# Nanobody design review: a DUF3795 target

The target was a bacterial DUF3795 domain-containing protein.

Target sequence: MEEKITLCGDNCLVCPRYNAKSDEELKKVAELWYRVGWRNTVVSNVEISCLGCSSHKQCTYRLVECIQEHNVNKCNQCRKYPCEKINHMLIRSEEYKRNCKIKCSHEEYSILEKAFFEKEINLAK

Starting nanobody, numbered sequentially along the chain: QVQLVESGGGLVQAGGSLRLSCAASGFTVSYYQMRWYRQAPGKEREWVAAINPGDGRTYYADSVKGRFTISRDNAKNTVYLQMNSLKPEDTAVYYCNVEIGYGHPIGRNYWGQGTQVTVSA

Computed backbone of the complex, before any changes:
């Protein structure tokens, strides 16, 4: 199975946003993002749609610029890893994880956990 | 500061062509998926085309395939939409878009101000 791990350690293959194809699936994603506080409103299907990640991978903290500046392909190749930016990102990820445990069903949380809350494990690969 | 500025819109007869430009600043266009959307009066904004970072693979909505081409000029940090065989239903405000920096919450969409395209019968 091909993994699509972003620079920040997220997993696109299991991400409900990336995998949403129909209008109804996109609406469910927009409602979930609102419920967990990742958006301030239930945004339109157009705004929530996701065309996927690329080999350069868009990242939560603009890490694509950082890897270019440090002349590496991913963060674990940098001599400063784990740097302040990565550590701060992981701390915030734990806050999001706790919030999702409260606001999500067990099934929703299981998917979000695999997609967004295994960053440290994925970054080490 | 991330900024997108569209230009190149105008009035054109059906069957004609236009080329839209999106000048970007505050980020490098080749590092991000760049997209075009459009919004006709009274309708929802709809996706039109995308170009991926790096290799530049392109994607199109079915309604524009074969007629529209997205491209970029990395030296000018600019994205283009070449629109051929224009139809009255292509009439819309066209927007350039990028999603970068997921901050809090995840991801932020940046939009330009839009450029009006009007296709007369």
């Amino acid at each position: 199975m091909e993994e699509k791990i972003t620079l920040c350690g997220d997993n696109c293959l299991v991400c409900p946003r990336y995998n949403a194809k129909s209008d109804e699936e996109l609406k469910k994603v927009a409602e979930l993002w609102y419920r967990v506080g990742w958006r301030n409103t239930v945004v339109s299907n157009v705004e929530i749609s996701c065309l996927g990640c690329s080999s350069h991978k868009q990242c939560t903290y603009r890490l694509v610029e950082c890897i270019q500046e440090h002349n590496v392909n991913k963060c674990n190749q940098c001599r400063k890893y784990p740097c302040e930016k990565i550590n701060h990102m992981l701390i915030r990820s734990e806050e999001y994880k706790r919030n999702c445990k409260i606001k999500c069903s067990h099934e929703e949380y299981s998917i979000l956990e695999k997609a967004f809350f295994e960053k440290e494990i994925n970054l080490a690969k | 500061q991330v900024q997108l500025v569209e230009s190149g819109g105008g009035l054109v007869q059906a069957g004609g062509s236009l080329r839209l430009s999106c000048a970007a600043s505050g980020f490098t266009v080749s590092y991000y998926q760049m997209r075009w959307y459009r919004q006709a009066p009274g309708k929802e904004r709809e996706w039109v085309a995308a170009i991926n970072p790096g290799d530049g693979r392109t994607y199109y909505a079915d309604s524009v395939k074969g007629r529209f081409t997205i491209s970029r000029d990395n030296a000018k940090n600019t994205v283009y939409l070449q629109m051929n065989s224009l139809k009255p239903e292509d009439t819309a405000v066209y927007y350039c878009n990028v999603e970068i920096g997921y901050g809090h919450p995840i991801g932020r969409n940046y939009w330009g101000q839009g450029t009006q395209v009007t296709v007369s019968a």

Every structure and effect described here came from a computed prediction of the interface, and none was measured.

## 1. Gly101→Arg

Gly101 sat in the binder's CDR3 and had no assignable contacts, since the starting design could not be placed reliably on the target. Compared with that baseline, the Gly101→Arg variant was predicted to bind tighter.

Arg101 lay against target Gln58 and formed a backbone-to-backbone hydrogen bond with target Thr60, despite the like charge of target Arg17 nearby. Replacing a flexible glycine may have steadied the loop. This candidate became the baseline.

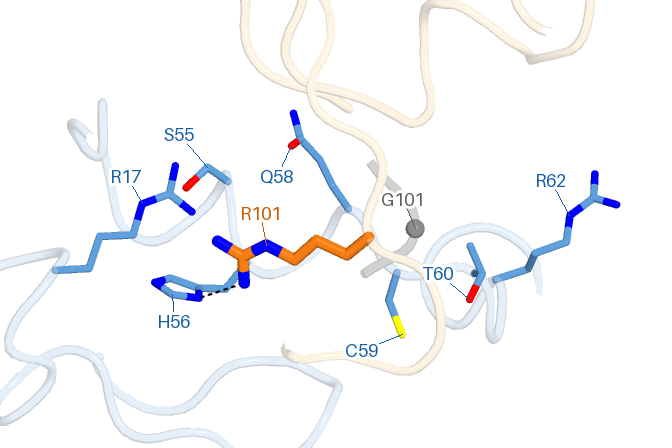
Gly101→Arg, with the old residue in gray, the new side chain in orange and target residues, including Arg17, Gln58 and Thr60, in blue. Throughout, dashed lines are the polar contacts of just the one model drawn; the text counts only contacts that most of the models share.

## 2. Pro53→Lys/Gly107→Pro

Pro53 in CDR2 had no consistent partner, while Gly107 in CDR3 shared a backbone hydrogen bond with target Trp38. When both mutations went into the binder, predicted affinity fell sharply.

No dependable binding geometry emerged. Proline lacks an amide hydrogen and restricts the backbone, so it may have disrupted the pairing with Trp38, although Lys53 could also have contributed.

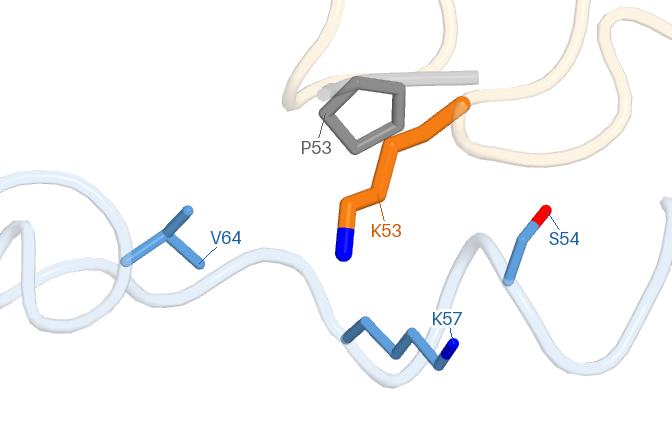
Pro53→Lys, shown with target Ser54, Lys57 and Val64.

## 3. Tyr31→Phe/Arg108→Ser

Tyr31 in CDR1 rested against target Glu65, and Arg108 in CDR3 grazed target Asn40. Following these mutations, modelled affinity decreased relative to the baseline.

The binder's placement became uncertain. Losing either the tyrosine hydroxyl or the long, charged arginine could have mattered, and this candidate did not separate them.

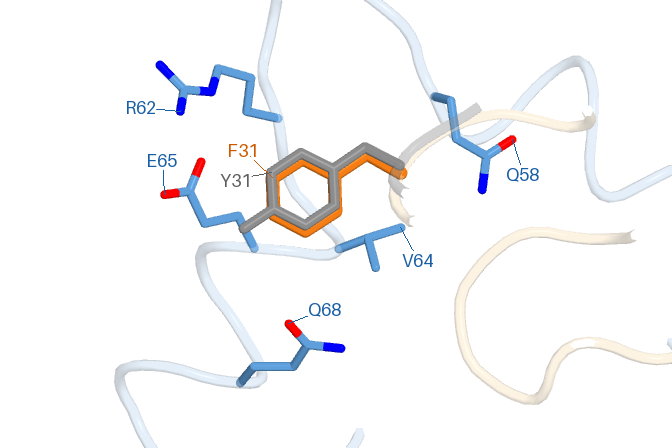
Tyr31→Phe, shown with target Arg62, Val64 and Glu65.

## 4. Ile106→Thr

Ile106 in CDR3 nestled against target Trp38 and Tyr96. Predicted binding deteriorated greatly after its mutation to threonine.

No contacts could be assigned to Thr106. Smaller and more polar than isoleucine, it probably covered these aromatic side chains less well.

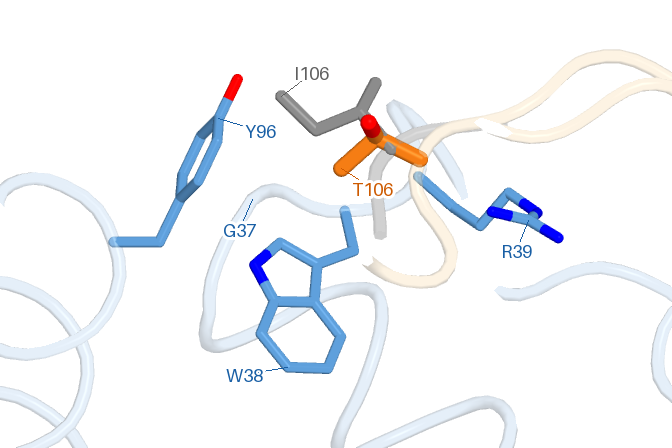
Ile106→Thr, shown with target Trp38, Arg39 and Tyr96.

## 5. Tyr31→Arg

This mutation replaced the CDR1 ring lying against target Glu65 with a flexible, positive side chain. The variant was predicted to bind more weakly than the baseline.

A salt bridge to Glu65 was conceivable, but the complex was too uncertain to show one. The site may prefer a ring, or nearby target Arg62 may repel the added charge.

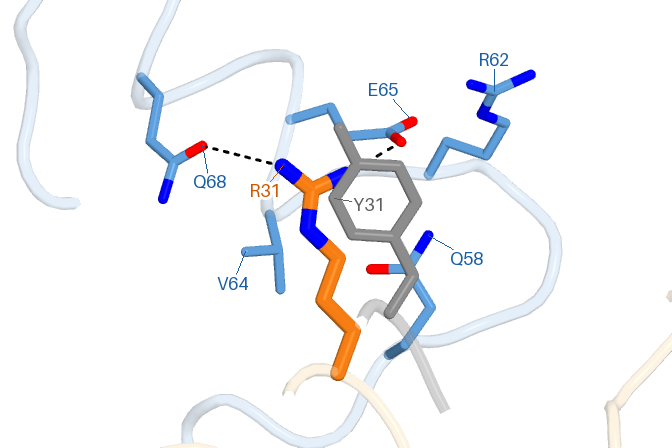
Tyr31→Arg, shown with target Arg62, Glu65 and Gln68.

## 6. Tyr31→Leu/Tyr102→Phe

Binder Tyr31 contacted target Glu65, and Tyr102 in CDR3 leaned on target Thr60. With leucine and phenylalanine in their places, computed affinity fell steeply.

The candidate had no well-defined position on the target. Both side chains remained hydrophobic, which suggested that a hydroxyl or the ring at position 31 mattered, without showing which.

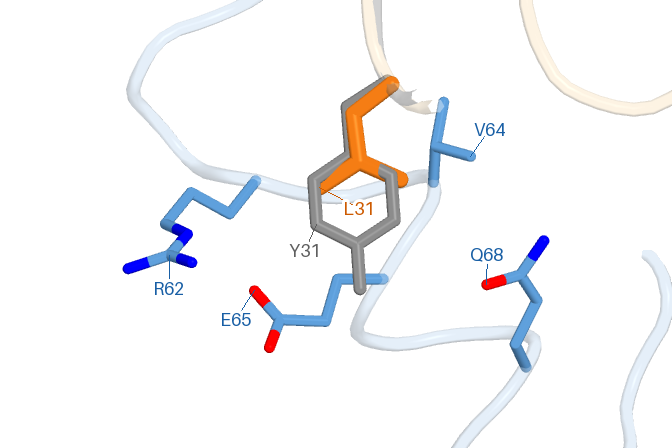
Tyr31→Leu, overlaid on the baseline's pose, with target Arg62, Val64 and Glu65.

## 7. Pro105→Trp

Pro105 in CDR3 fitted against target Trp38 and Phe116, and its backbone hydrogen-bonded to target Arg39. Relative to the baseline, expected affinity decreased greatly with tryptophan there.

The new contacts could not be resolved. Although the surroundings were aromatic, tryptophan may have been too bulky, and the loop may have needed proline's rigidity.

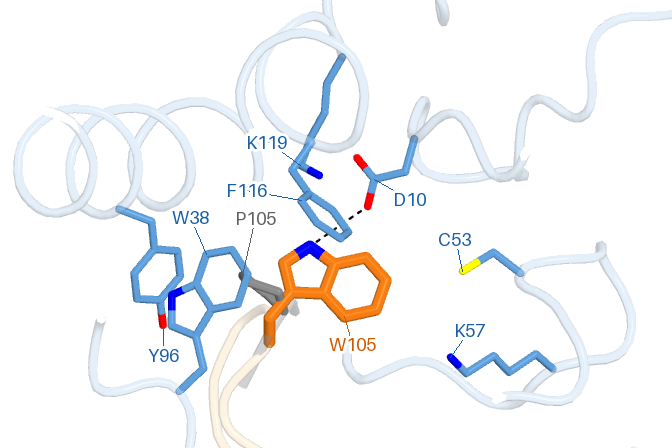
Pro105→Trp, shown with target Trp38, Tyr96 and Phe116.

## 8. Tyr102→Ser/Pro105→Arg

These mutations replaced the binder tyrosine beside target Thr60 and the proline contacting target Trp38, Arg39 and Phe116. Predicted binding deteriorated after the change.

No reliable arrangement was found. The result was consistent with a preference for proline at position 105, but the lost ring at position 102 was another possible cause.

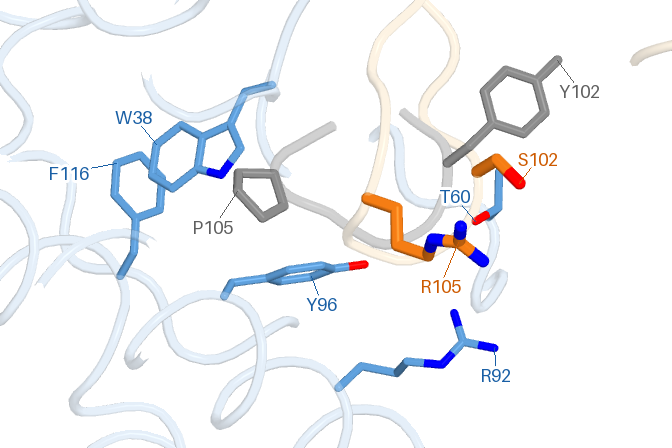
Tyr102→Ser/Pro105→Arg, overlaid on the baseline's pose, with target Trp38, Thr60 and Phe116.

## 9. Ala50→Gln

Ala50 in CDR2 made only glancing contact with target Leu51. Against the baseline, the Ala50→Gln variant was predicted to bind far more weakly.

The modelled complex lost its definition, and so slight a contact did not explain so large a loss. There may have been no room for a longer, polar side chain.

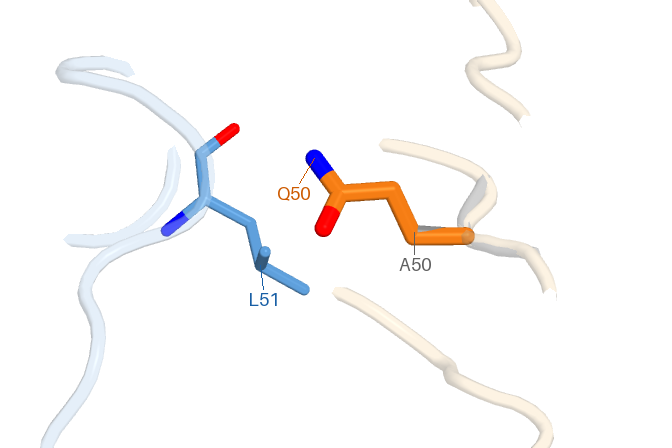
Ala50→Gln, overlaid on the baseline's pose, with target Leu51.

## 10. Arg101→Gln/Gly103→Asp

In CDR3, Arg101 contacted target Gln58 and Thr60 close to target Arg17, while the Gly103 backbone hydrogen-bonded to Thr60. When these mutations were introduced, predicted affinity rose.

Asp103 formed a salt bridge with target Arg92 and both hydrogen-bonded to and rested against target Tyr96. Gln101 only brushed target Arg17, His56, Lys57, Cys59 and Thr60. The new charge pair and reduced repulsion near Arg17 were both plausible causes, though neither mutation was tested alone. Both were carried into the new baseline.

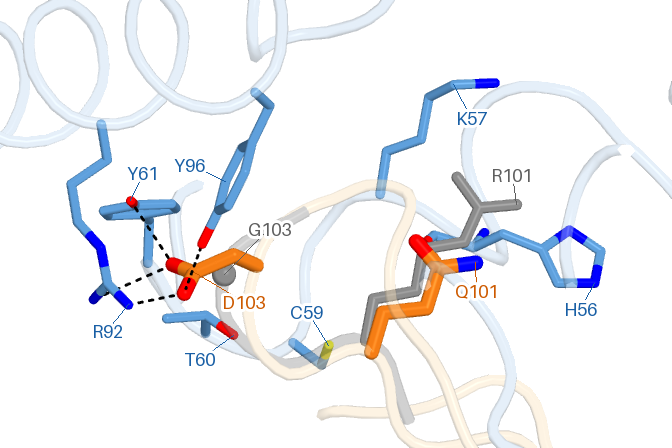
Arg101→Gln/Gly103→Asp, shown with target Thr60, Arg92 and Tyr96.

## 11. Gln101→Gly

This mutation restored the binder's original glycine, removing a side chain in light contact with target Arg17, His56, Lys57, Cys59 and Thr60. Modelled affinity decreased with the baseline as reference.

Gly101 skimmed only Cys59 and Thr60, although binder Gly107 gained a backbone hydrogen bond to target Arg39. Glycine had now trailed both arginine and glutamine here, suggesting that a side chain helped restrain the loop. Gln101 was kept.

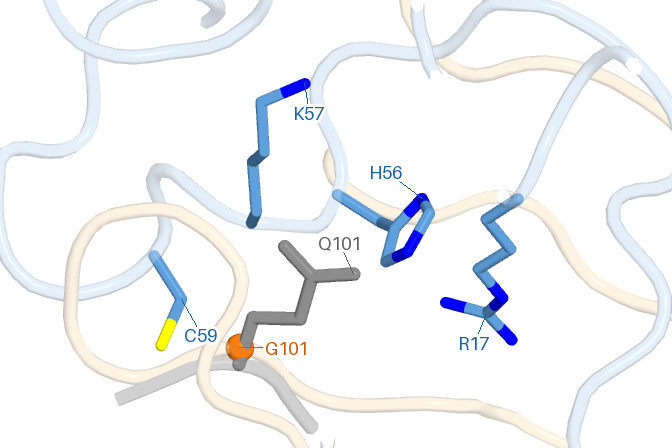
Gln101→Gly, shown with target Arg17, His56, Lys57 and Cys59.

## 12. Asn109→His

Asn109 in CDR3 lay against target Glu47 and hydrogen-bonded to its backbone. Predicted binding improved after the mutation to histidine.

His109 kept those interactions and added a hydrogen bond to target Arg39. Binder Arg108 also settled against target Asn40, and binder Trp111 against target Val46. The imidazole ring can both donate and accept hydrogen bonds, and may have seated this whole stretch more closely. His109 joined the baseline.

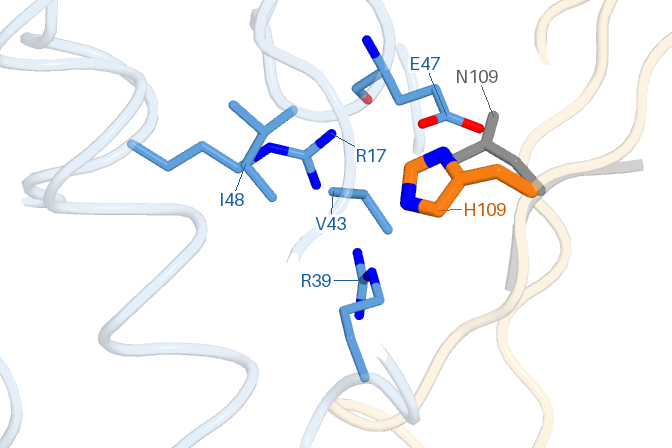
Asn109→His, shown with target Arg39, Val43 and Glu47.

## 13. Asn52→Asp

Asn52 in CDR2 lightly touched target Ser54. When aspartate took its place, computed affinity fell.

Asp52 had no lasting contact with the target. A carboxylate without a partner may have been less welcome than a neutral amide, but the contacts offered little explanation.

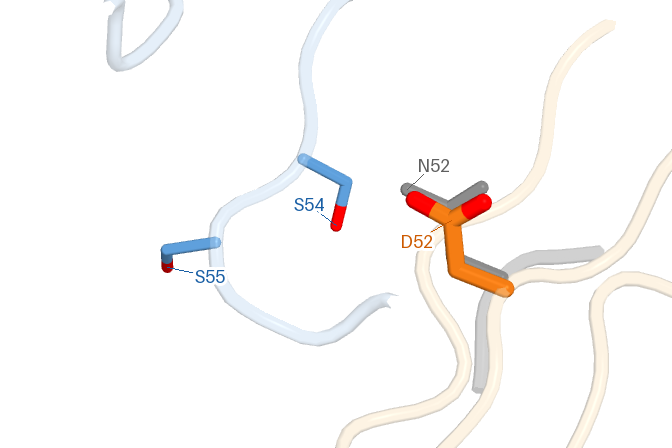
Asn52→Asp, shown with target Ser54 and Ser55.

## 14. Gly107→Arg

Binder Gly107 was hydrogen-bonded to target Trp38, main chain to main chain. The Gly107→Arg variant was predicted to bind much more weakly than the baseline.

Its orientation on the target was unclear. As in the candidate carrying Pro107, the loop may have needed glycine's small size or backbone freedom to approach Trp38.

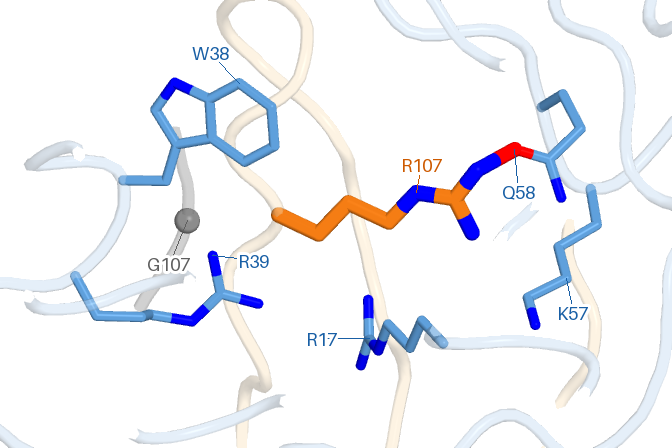
Gly107→Arg, shown with target Arg17, Trp38 and Arg39.

## 15. Glu99→Gln

Glu99 in CDR3 formed salt bridges with target Arg17 and Arg39. Following its mutation to glutamine, expected affinity dropped far below that of the baseline.

No trustworthy contacts remained to inspect. Glutamine has nearly the same shape but no charge, so the loss pointed to those salt bridges as an anchor.

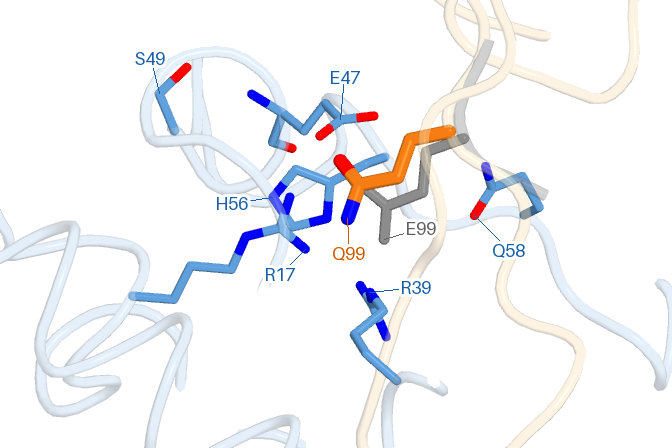
Glu99→Gln, overlaid on the baseline's pose, with target Arg17 and Arg39.

## 16. Tyr31→Arg/Gln101→Arg

In this baseline, binder Tyr31 hydrogen-bonded to target Arg62 and lay against both it and target Glu65. Binder Gln101 just reached target Gln58 and Thr60. Predicted binding deteriorated severely after both became arginine.

The binder could not be positioned with confidence. Added positive charge near target Arg62 and Arg17 may have been costly. Tyr31→Arg had been unfavorable alone in an earlier baseline, but each mutation's share here was unknown.

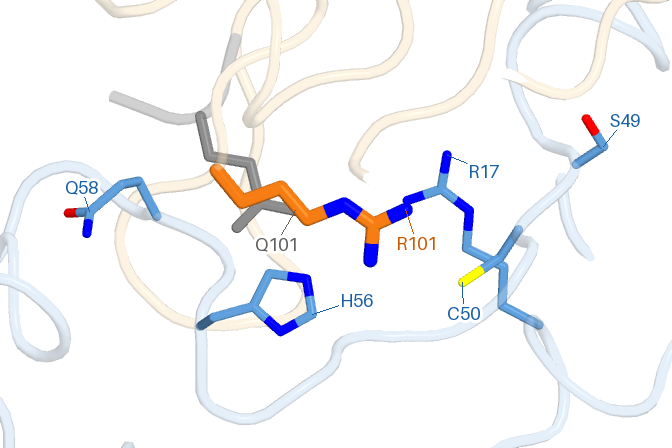
Gln101→Arg, shown with target Arg17, His56 and Gln58.

## The best design and what the target favored

Candidate 12 was the best overall, differing from the start by Gly101→Gln/Gly103→Asp/Asn109→His. It was predicted to bind far better than the starting design, through a confidently modelled interface.

Final sequence: QVQLVESGGGLVQAGGSLRLSCAASGFTVSYYQMRWYRQAPGKEREWVAAINPGDGRTYYADSVKGRFTISRDNAKNTVYLQMNSLKPEDTAVYYCNVEIQYDHPIGRHYWGQGTQVTVSA

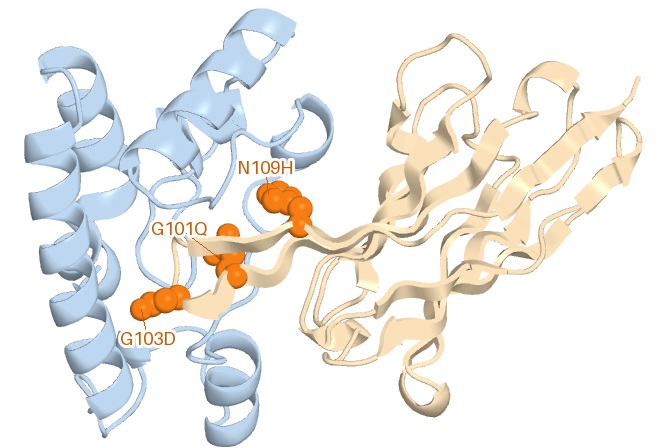
The final complex, with the target in pale blue, the binder in pale orange and the side chains from Gly101→Gln/Gly103→Asp/Asn109→His as orange spheres.

The predictions favored an interface carried mainly by CDR3, with acidic side chains facing the target's arginines. Binder Glu99 paired with target Arg17 and Arg39, and binder Asp103 with target Arg92, though only Glu99 was tested in isolation. Position 101 did better with a side chain than with glycine. At position 109, histidine outperformed asparagine and linked target Arg39 and Glu47.

The target's aromatic patch favored compact, nonpolar partners and a close backbone approach. Binder Pro105, Ile106 and Gly107 all met target Trp38, and Pro105 also met target Tyr96. Beside them, binder His104 engaged target Asp10 and Phe116.

Outside CDR3, the predictions favored tyrosine at position 31, against target Arg62 and Glu65, along with a small Ala50 and a neutral Asn52. Binder Arg35 and Trp47 covered target Leu51, while binder Tyr37 and Trp111 contacted target Val46. Like His104, these last four were never varied.

The predictions argued against neutralizing Glu99, enlarging Ala50, Pro105 or Gly107, making Ile106 smaller and polar, putting an acid at position 52, or exchanging Tyr31 for a positive charge.